User: The target is a DNA-entry nuclease from Bacillaceae: MEVQYDAQDRMKYHPDYHPNHKKPYTTRELAYICKYYGFGKVKGVALSLGRTETTIRQLVNVLRKNETFEKYKAMGE

The starting binder is a nanobody, numbered sequentially along its chain: QVQLVESGGGLVQAGGSLRLSCAASGFSIRNYIGHWYRQAPGKEREWVAAIDPGGGETHYADSVKGRFTISRDNAKNTVYLQMNSLKPEDTAVYYCNVERFSATARLTSYWGQGTQVTVSA

Backbone model:
């Protein structure tokens, strides 16, 4: 399967790169995401977790909207 | 009907212990992150503890580390909070929350009604 990118230069879903794309999130993943999201490392975080950058950004939007982002960030300390 | 019901709250002297239970019905907590929160009078609700769906990872607010232990029994569909060495500042309504973020970042979250914990000096 060929690697493809969207208009924002984000890798589209690819089964070899995103094995966790279809799985719910764990506390470990949420803490890791929230710890590193603010450092501009979203591409690296997404790849490390086997998830697309787009879904990581969607998740962070949800965590900020439900006011739990800082909670999970603190868990990663 | 989906619900969470907390129990085990009450009045206890400082230095005492209580064990809170949060029993779920109408759904399985197996894939949910478990949480305890508390709200003291005149204060905003604060997070206390979290436990992974499988029970292998736990996290605590600094104010309760070493004194409180979160646990779960998925077969009994229940989340627990063991509270030891209680202090008057632990006085609050304690709320159970479970939440799950799906693969597409869809949030499902349920809250209990809360149980009062009062710690006397």
């Amino acid at each position: 399967m060929e690697v493809q990118y969207d208009a924002q230069d984000r890798m589209k879903y690819h089964p070899d790169y995103h094995p966790n794309h279809k799985k719910p999130y764990t506390t470990r993943e949420l803490a890791y995401i929230c710890k590193y999201y603010g450092f501009g490392k979203v591409k690296g975080v997404a790849l490390s977790l086997g998830r697309t950058e787009t879904t990581i950004r969607q998740l962070v939007n949800v965590l900020r909207k439900n006011e739990t982002f800082e909670k999970y960030k603190a868990m990663g300390e | 009907q989906v619900q969470l019901v907390e129990s085990g709250g009450g009045l206890v002297q400082a230095g005492g212990s209580l064990r809170l239970s949060c029993a779920a019905s109408g759904f399985s907590i197996r894939n949910y992150i478990g949480h305890w929160y508390r709200q003291a009078p005149g204060k905003e609700r604060e997070w206390v503890a979290a436990i992974d769906p499988g029970g292998g990872e736990t996290h605590y607010a600094d104010s309760v580390k070493g004194r409180f232990t979160i646990s779960r029994d998925n077969a009994k569909n229940t989340v627990y909070l063991q509270m030891n060495s209680l202090k008057p500042e632990d006085t609050a309504v304690y709320y159970c929350n479970v939440e799950r973020f799906s693969a597409t970042a869809r949030l499902t979250s349920y809250w209990g009604q809360g149980t009062q914990v009062t710690v006397s000096a």

Advisor: All structures and outcomes here come from comparing computed interfaces, so none is a measurement.

User: What does changing the binder's leucine 107 to tyrosine do? It lies in CDR3, against the target's Asn66.

Advisor: The prediction is essentially unchanged, so the starting design remains the baseline. Tyr107 reaches the target's Val62 as well as Asn66, but other CDR3 contacts fade, perhaps cancelling the benefit.

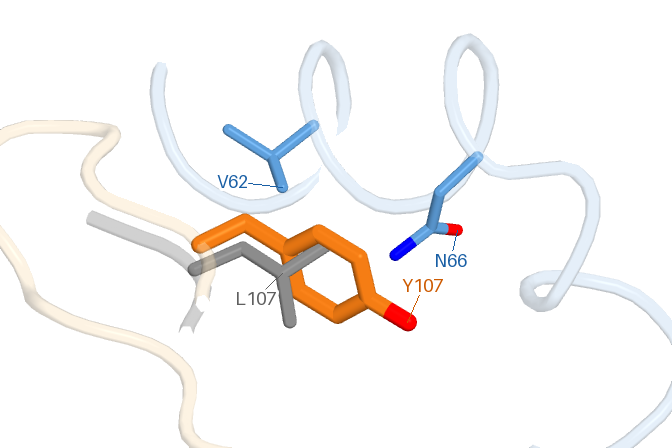
Leucine 107 to tyrosine near Val62 and Asn66, with the old side chain gray, the new one orange and target residues blue. These views use one predicted model apiece and draw its polar contacts as dashes; the text counts only contacts that most of the models share.

User: What about phenylalanine 101 to aspartate? This CDR3 residue forms a backbone hydrogen bond with the target's Tyr25 and nestles among Tyr25, Leu30, Leu59, Val62, Leu63 and Tyr72.

Advisor: That is a predicted loss, with no reliable binding arrangement. A small, charged side chain probably cannot replace a ring in this hydrophobic pocket.

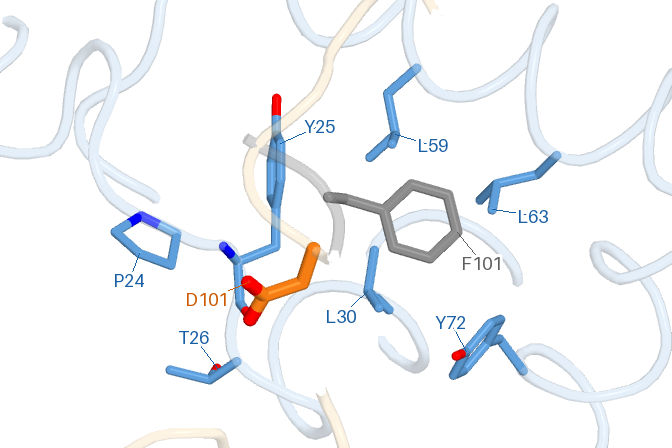
Phenylalanine 101 to aspartate, with target residues including Tyr25, Leu30, Leu59 and Tyr72.

User: And serine 109 to asparagine, at a CDR3 position with no stable target contact?

Advisor: A predicted gain makes this design the baseline. Asn109 makes no lasting contact either, and the binder's Arg100 eases away from the target's Pro24, so the contacts leave the gain unexplained.

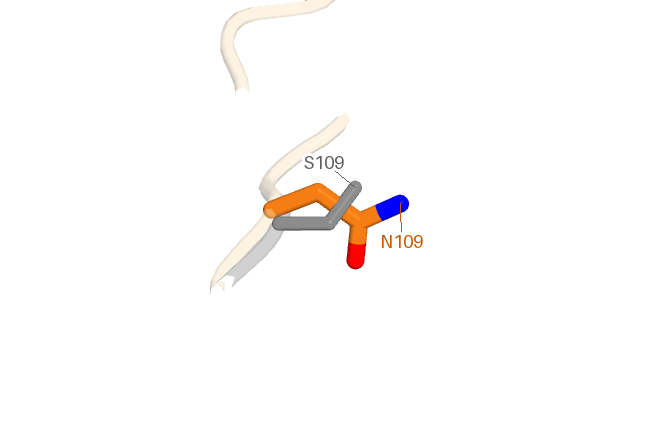
Serine 109 to asparagine, with no target residue near enough to draw.

User: Arg100 in CDR3 now only grazes the target's Pro24. How does arginine 100 to threonine fare?

Advisor: It gives a predicted loss. Threonine also just brushes Pro24, and although a few contacts appear elsewhere, Phe101 loses its backbone bond to the target's Tyr25. Branching close to the backbone may distort the loop.

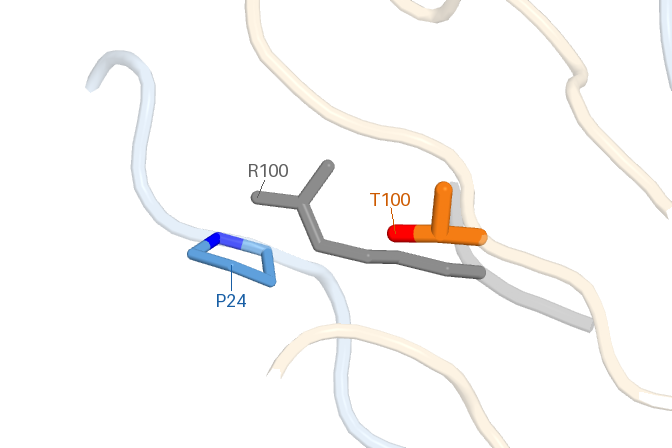
Arginine 100 to threonine beside the target's Pro24.

User: What happens with aspartate 52 to asparagine in CDR2, which rests against the target's Thr27?

Advisor: The predicted loss is large, and the binder has no dependable placement. The side chains are similar in size, so the negative charge may matter, perhaps for accepting hydrogen bonds from Thr27.

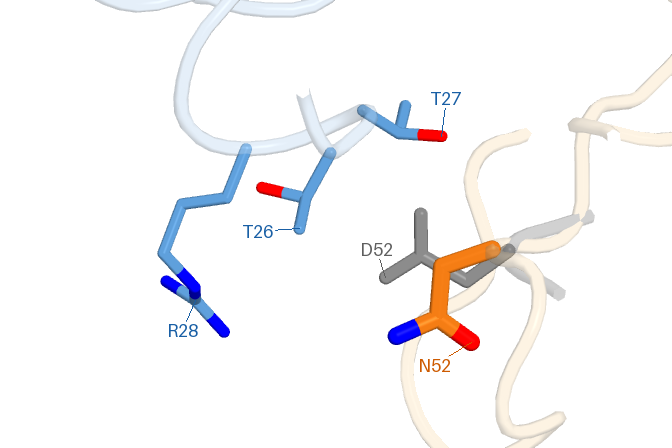
Aspartate 52 to asparagine near the target's Thr26, Thr27 and Arg28.

User: And glutamate 99 to aspartate? In CDR3, Glu99 forms a salt bridge with the target's Lys71 and a hydrogen bond with Tyr72.

Advisor: This brings a large predicted loss, and the model cannot settle on a complex. Aspartate keeps the charge but is one carbon shorter, probably too short to reach both partners.

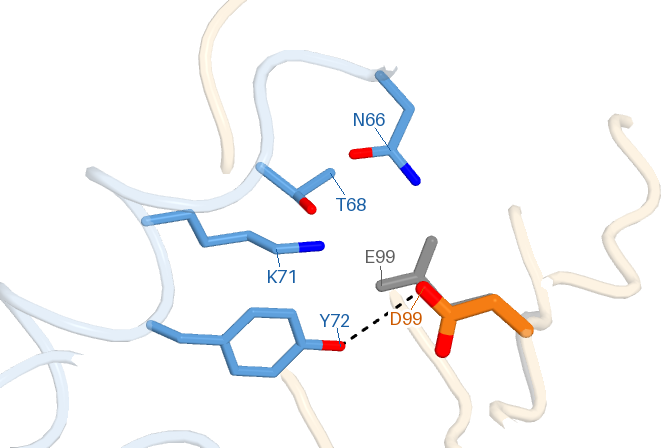
Glutamate 99 to aspartate with the target's Asn66, Thr68, Lys71 and Tyr72.

User: In CDR1, His35 touches and hydrogen-bonds to the target's Lys71 and Tyr72. What about histidine 35 to aspartate?

Advisor: The result is a predicted gain, and the baseline takes on Asp35. It gives up Tyr72 but forms a salt bridge with Lys71, which likely prefers a charged partner. The binder's His59 also gains a hydrogen bond to the target's Thr27.

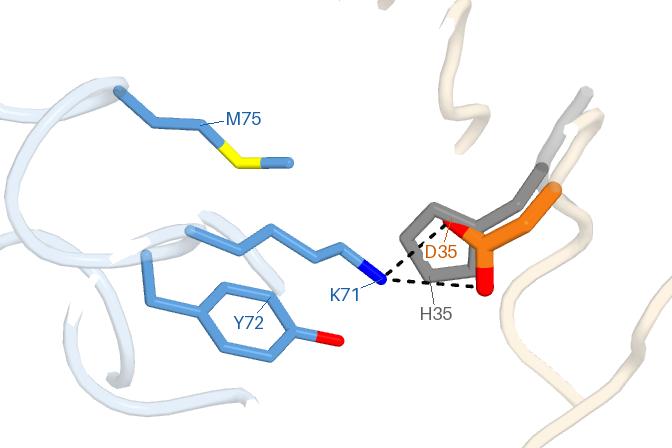
Histidine 35 to aspartate beside the target's Lys71, Tyr72 and Met75.

User: With Asp35 present, how does glutamate 99 to aspartate fare? Glu99 now bonds to the target's Asn66 as well as Lys71 and Tyr72.

Advisor: Again there is a large predicted loss, with no trustworthy arrangement. A second acid near Lys71 apparently cannot make up for the shorter reach.

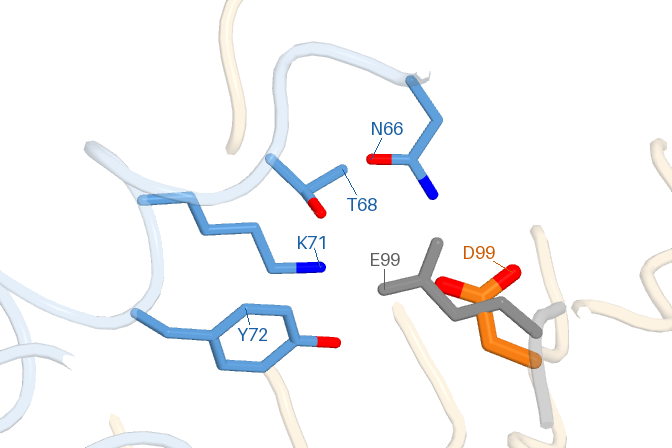
Glutamate 99 to aspartate, shown with the target's Asn66, Thr68, Lys71 and Tyr72.

User: What if one design combines glutamate 57 to glutamine, alanine 103 to tryptophan, threonine 104 to asparagine and alanine 105 to isoleucine? In CDR2, Glu57 bonds to the target's Thr27 and Arg28. In CDR3, Ala103 touches the target's Lys22 and Lys23, Thr104 skims Gln58, and Ala105 meets Gln58 and Leu59.

Advisor: Together they cause a large predicted loss and leave the binder's position uncertain. Bulky replacements for the alanines may crowd the interface, but no single substitution can be blamed.

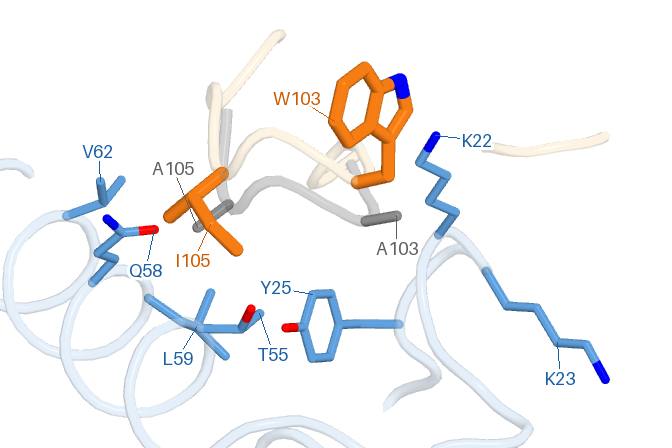
Alanine 105 to isoleucine and alanine 103 to tryptophan, with target residues including Lys22, Lys23, Gln58 and Leu59.

User: Leu107 still touches the target's Asn66. What does leucine 107 to tyrosine do on this baseline?

Advisor: This time it yields a predicted gain and is carried forward. The ring again covers the target's Val62 and Asn66, but the other CDR3 contacts survive. Its benefit seems to depend on the surrounding sequence, which now includes Asp35 and Asn109.

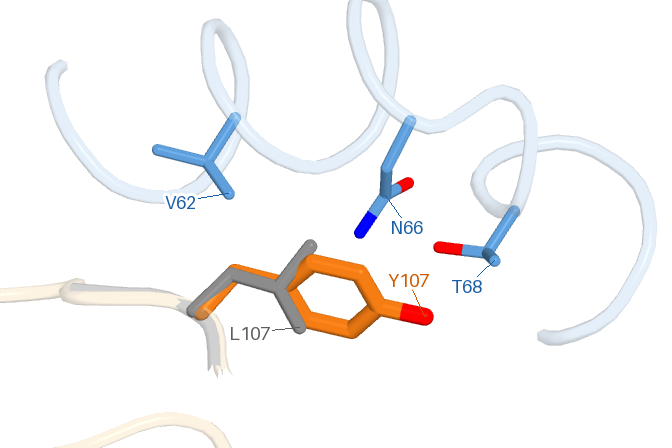
Leucine 107 to tyrosine with the target's Val62, Asn66 and Thr68.

User: And alanine 103 to serine on its own, where alanine lies against the target's Lys22 and Lys23?

Advisor: A large predicted loss follows. Ser103 keeps Lys22 but loses Lys23, a small difference that hardly explains so big a drop.

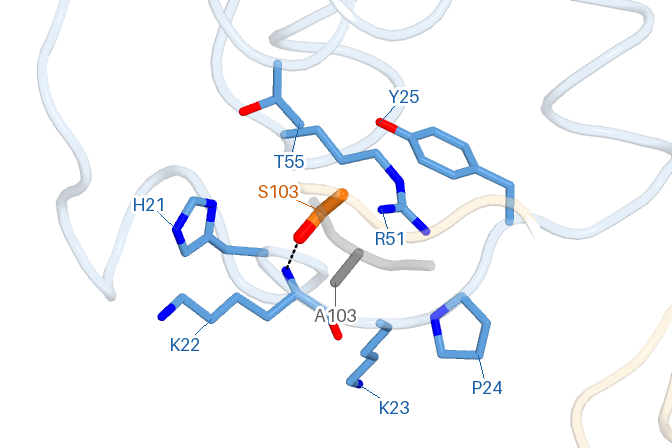
Alanine 103 to serine beside target residues including Lys22, Lys23 and Pro24.

User: Arg100 is back against the target's Pro24. What about arginine 100 to tyrosine?

Advisor: The predicted effect is neutral, so the baseline keeps arginine. Tyrosine rests on Pro24 too, suggesting that the positive charge is dispensable.

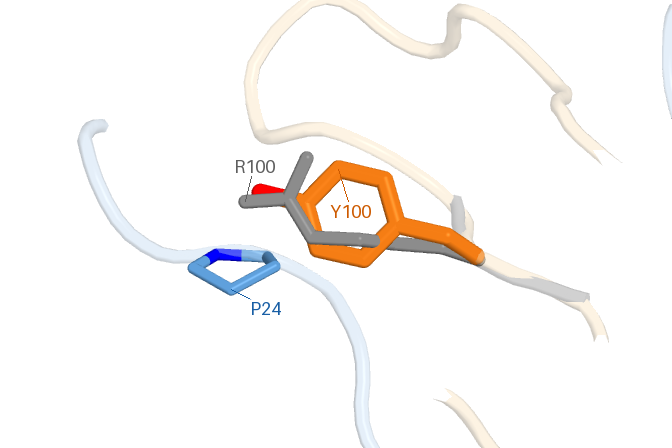
Arginine 100 to tyrosine next to the target's Pro24.

User: How about threonine 104 to arginine? Thr104 has only a glancing contact with the target's Gln58.

Advisor: That design suffers a large predicted loss. Arg104 lands near the target's Lys22, and the like charges probably repel. The binder's Ala103 and Ala105 also lose their contacts with Lys23 and Leu59, respectively.

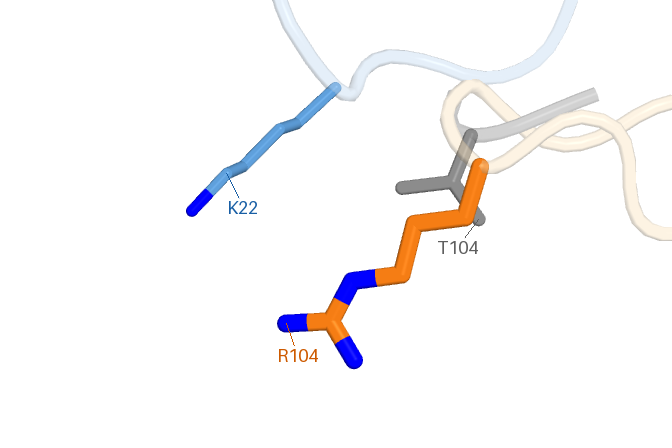
Threonine 104 to arginine near the target's Lys22.

User: What comes of combining aspartate 52 to glutamate, glutamate 57 to valine, arginine 100 to tyrosine and alanine 103 to serine? On the target, Asp52 hydrogen-bonds to Thr27's side chain and backbone, Glu57 pairs with Arg28, Arg100 touches Pro24, and Ala103 meets Lys22 and Lys23.

Advisor: The combination is a predicted gain and becomes the baseline. Glu52 keeps the bonds to Thr27 and also reaches the target's Thr26, while Val57 trades the salt bridge for nonpolar contact with Arg28. Tyr100 stays on Pro24, and Ser103 now touches both lysines. No substitution can take sole credit, but serine's earlier cost evidently depends on context.

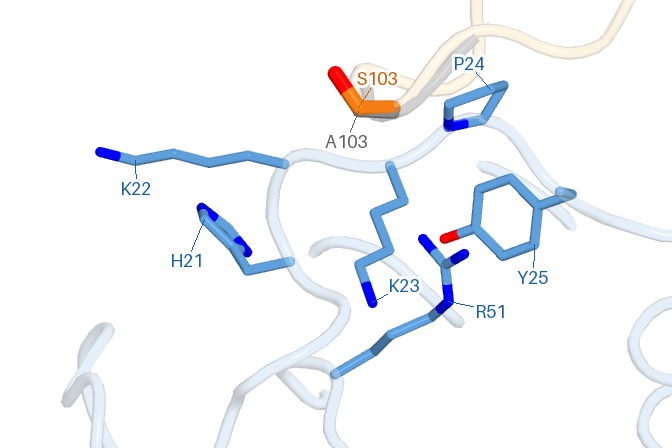
Alanine 103 to serine in the combined design, with target residues including Lys22, Lys23 and Pro24.

User: What about alanine 105 to arginine, where alanine sits against the target's Gln58 and Leu59?

Advisor: The model shows a large predicted loss. Arg105 keeps only Gln58, and the binder's framework Tyr37 loses its hydrogen bond to the target's Lys71. A long, charged side chain probably fits poorly against this helix and shifts the binder.

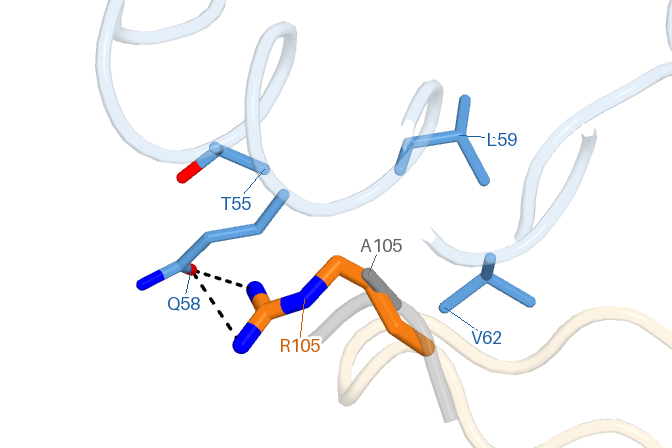
Alanine 105 to arginine with the target's Thr55, Gln58, Leu59 and Val62.

User: And phenylalanine 101 to tyrosine? Phe101 still bonds to the backbone of the target's Tyr25 and fills the pocket it forms with Leu30, Leu59, Leu63 and Tyr72.

Advisor: There is no appreciable predicted change, and phenylalanine stays. Tyr101 preserves those contacts and adds the target's Val62, plus hydrogen bonds to Asn66 and Thr68. These may only repay the cost of burying a hydroxyl group.

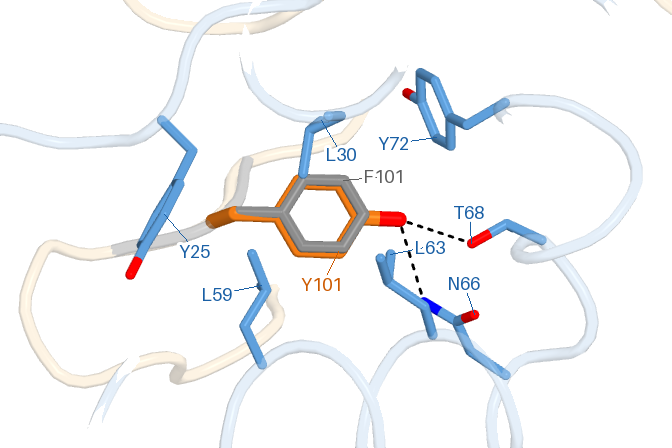
Phenylalanine 101 to tyrosine among target residues including Tyr25, Leu59, Asn66, Thr68 and Tyr72.

User: What does tyrosine 100 to proline do, given that the ring leans on the target's Pro24?

Advisor: It produces a large predicted loss. Pro100 has no stable target contact, and the binder's hydrogen bonds from Phe101 to Tyr25 and from Tyr37 to Lys71 disappear. Proline's constrained backbone likely bends CDR3 out of register.

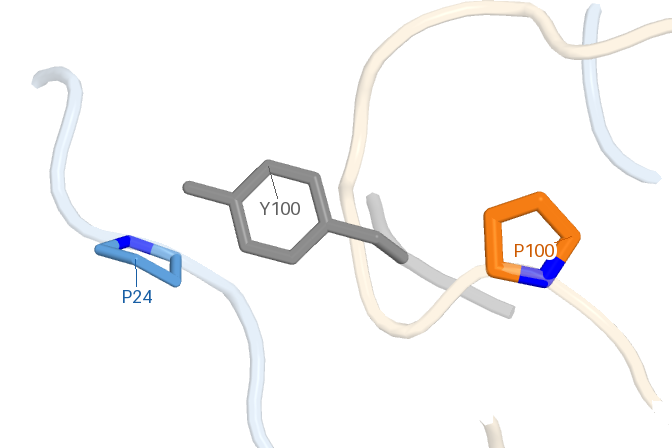
Tyrosine 100 to proline by the target's Pro24.

User: Which design is best overall?

Advisor: It is the baseline carrying Asp35, Glu52, Val57, Tyr100, Ser103, Tyr107 and Asn109, with a confidently modelled interface and a large predicted gain over the start: QVQLVESGGGLVQAGGSLRLSCAASGFSIRNYIGDWYRQAPGKEREWVAAIEPGGGVTHYADSVKGRFTISRDNAKNTVYLQMNSLKPEDTAVYYCNVEYFSSTARYTNYWGQGTQVTVSA

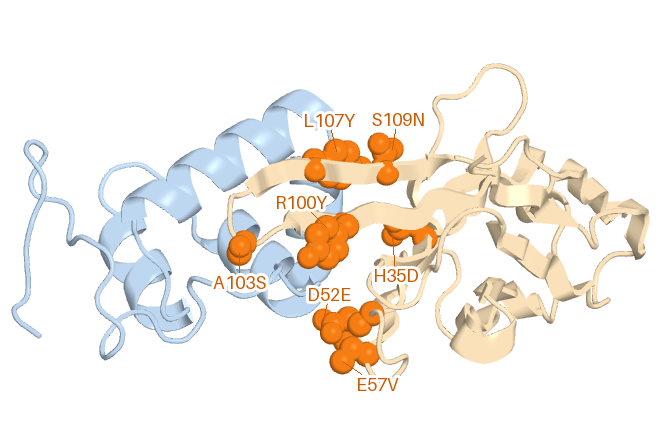
The final complex, with the target pale blue, the binder pale orange and side chains that differ from the start as orange spheres.

User: What does this target want from a binder?

Advisor: The predictions favor an aromatic ring at binder position 101, buried among the target's Tyr25, Leu30, Leu59, Leu63 and Tyr72, with its backbone bonded to Tyr25. They favor acids around the target's Lys71: aspartate at binder position 35 and the longer glutamate at 99, supported by framework Tyr37 and Trp47. Binder position 52 appears to need an acid facing the target's Thr27.

Along the binder's CDR3, arginine or tyrosine suits 100, and small residues suit 103 and 105, though serine at 103 is tolerated only in combination. Tyrosine at 107 can help by covering the target's Val62 and Asn66, also depending on context.

The predictions argue against aspartate at 99 or 101, asparagine at 52, threonine or proline at 100, and arginine at 104 or 105, where the binder lies close to the target's Lys22 and the helix bearing Gln58 and Leu59.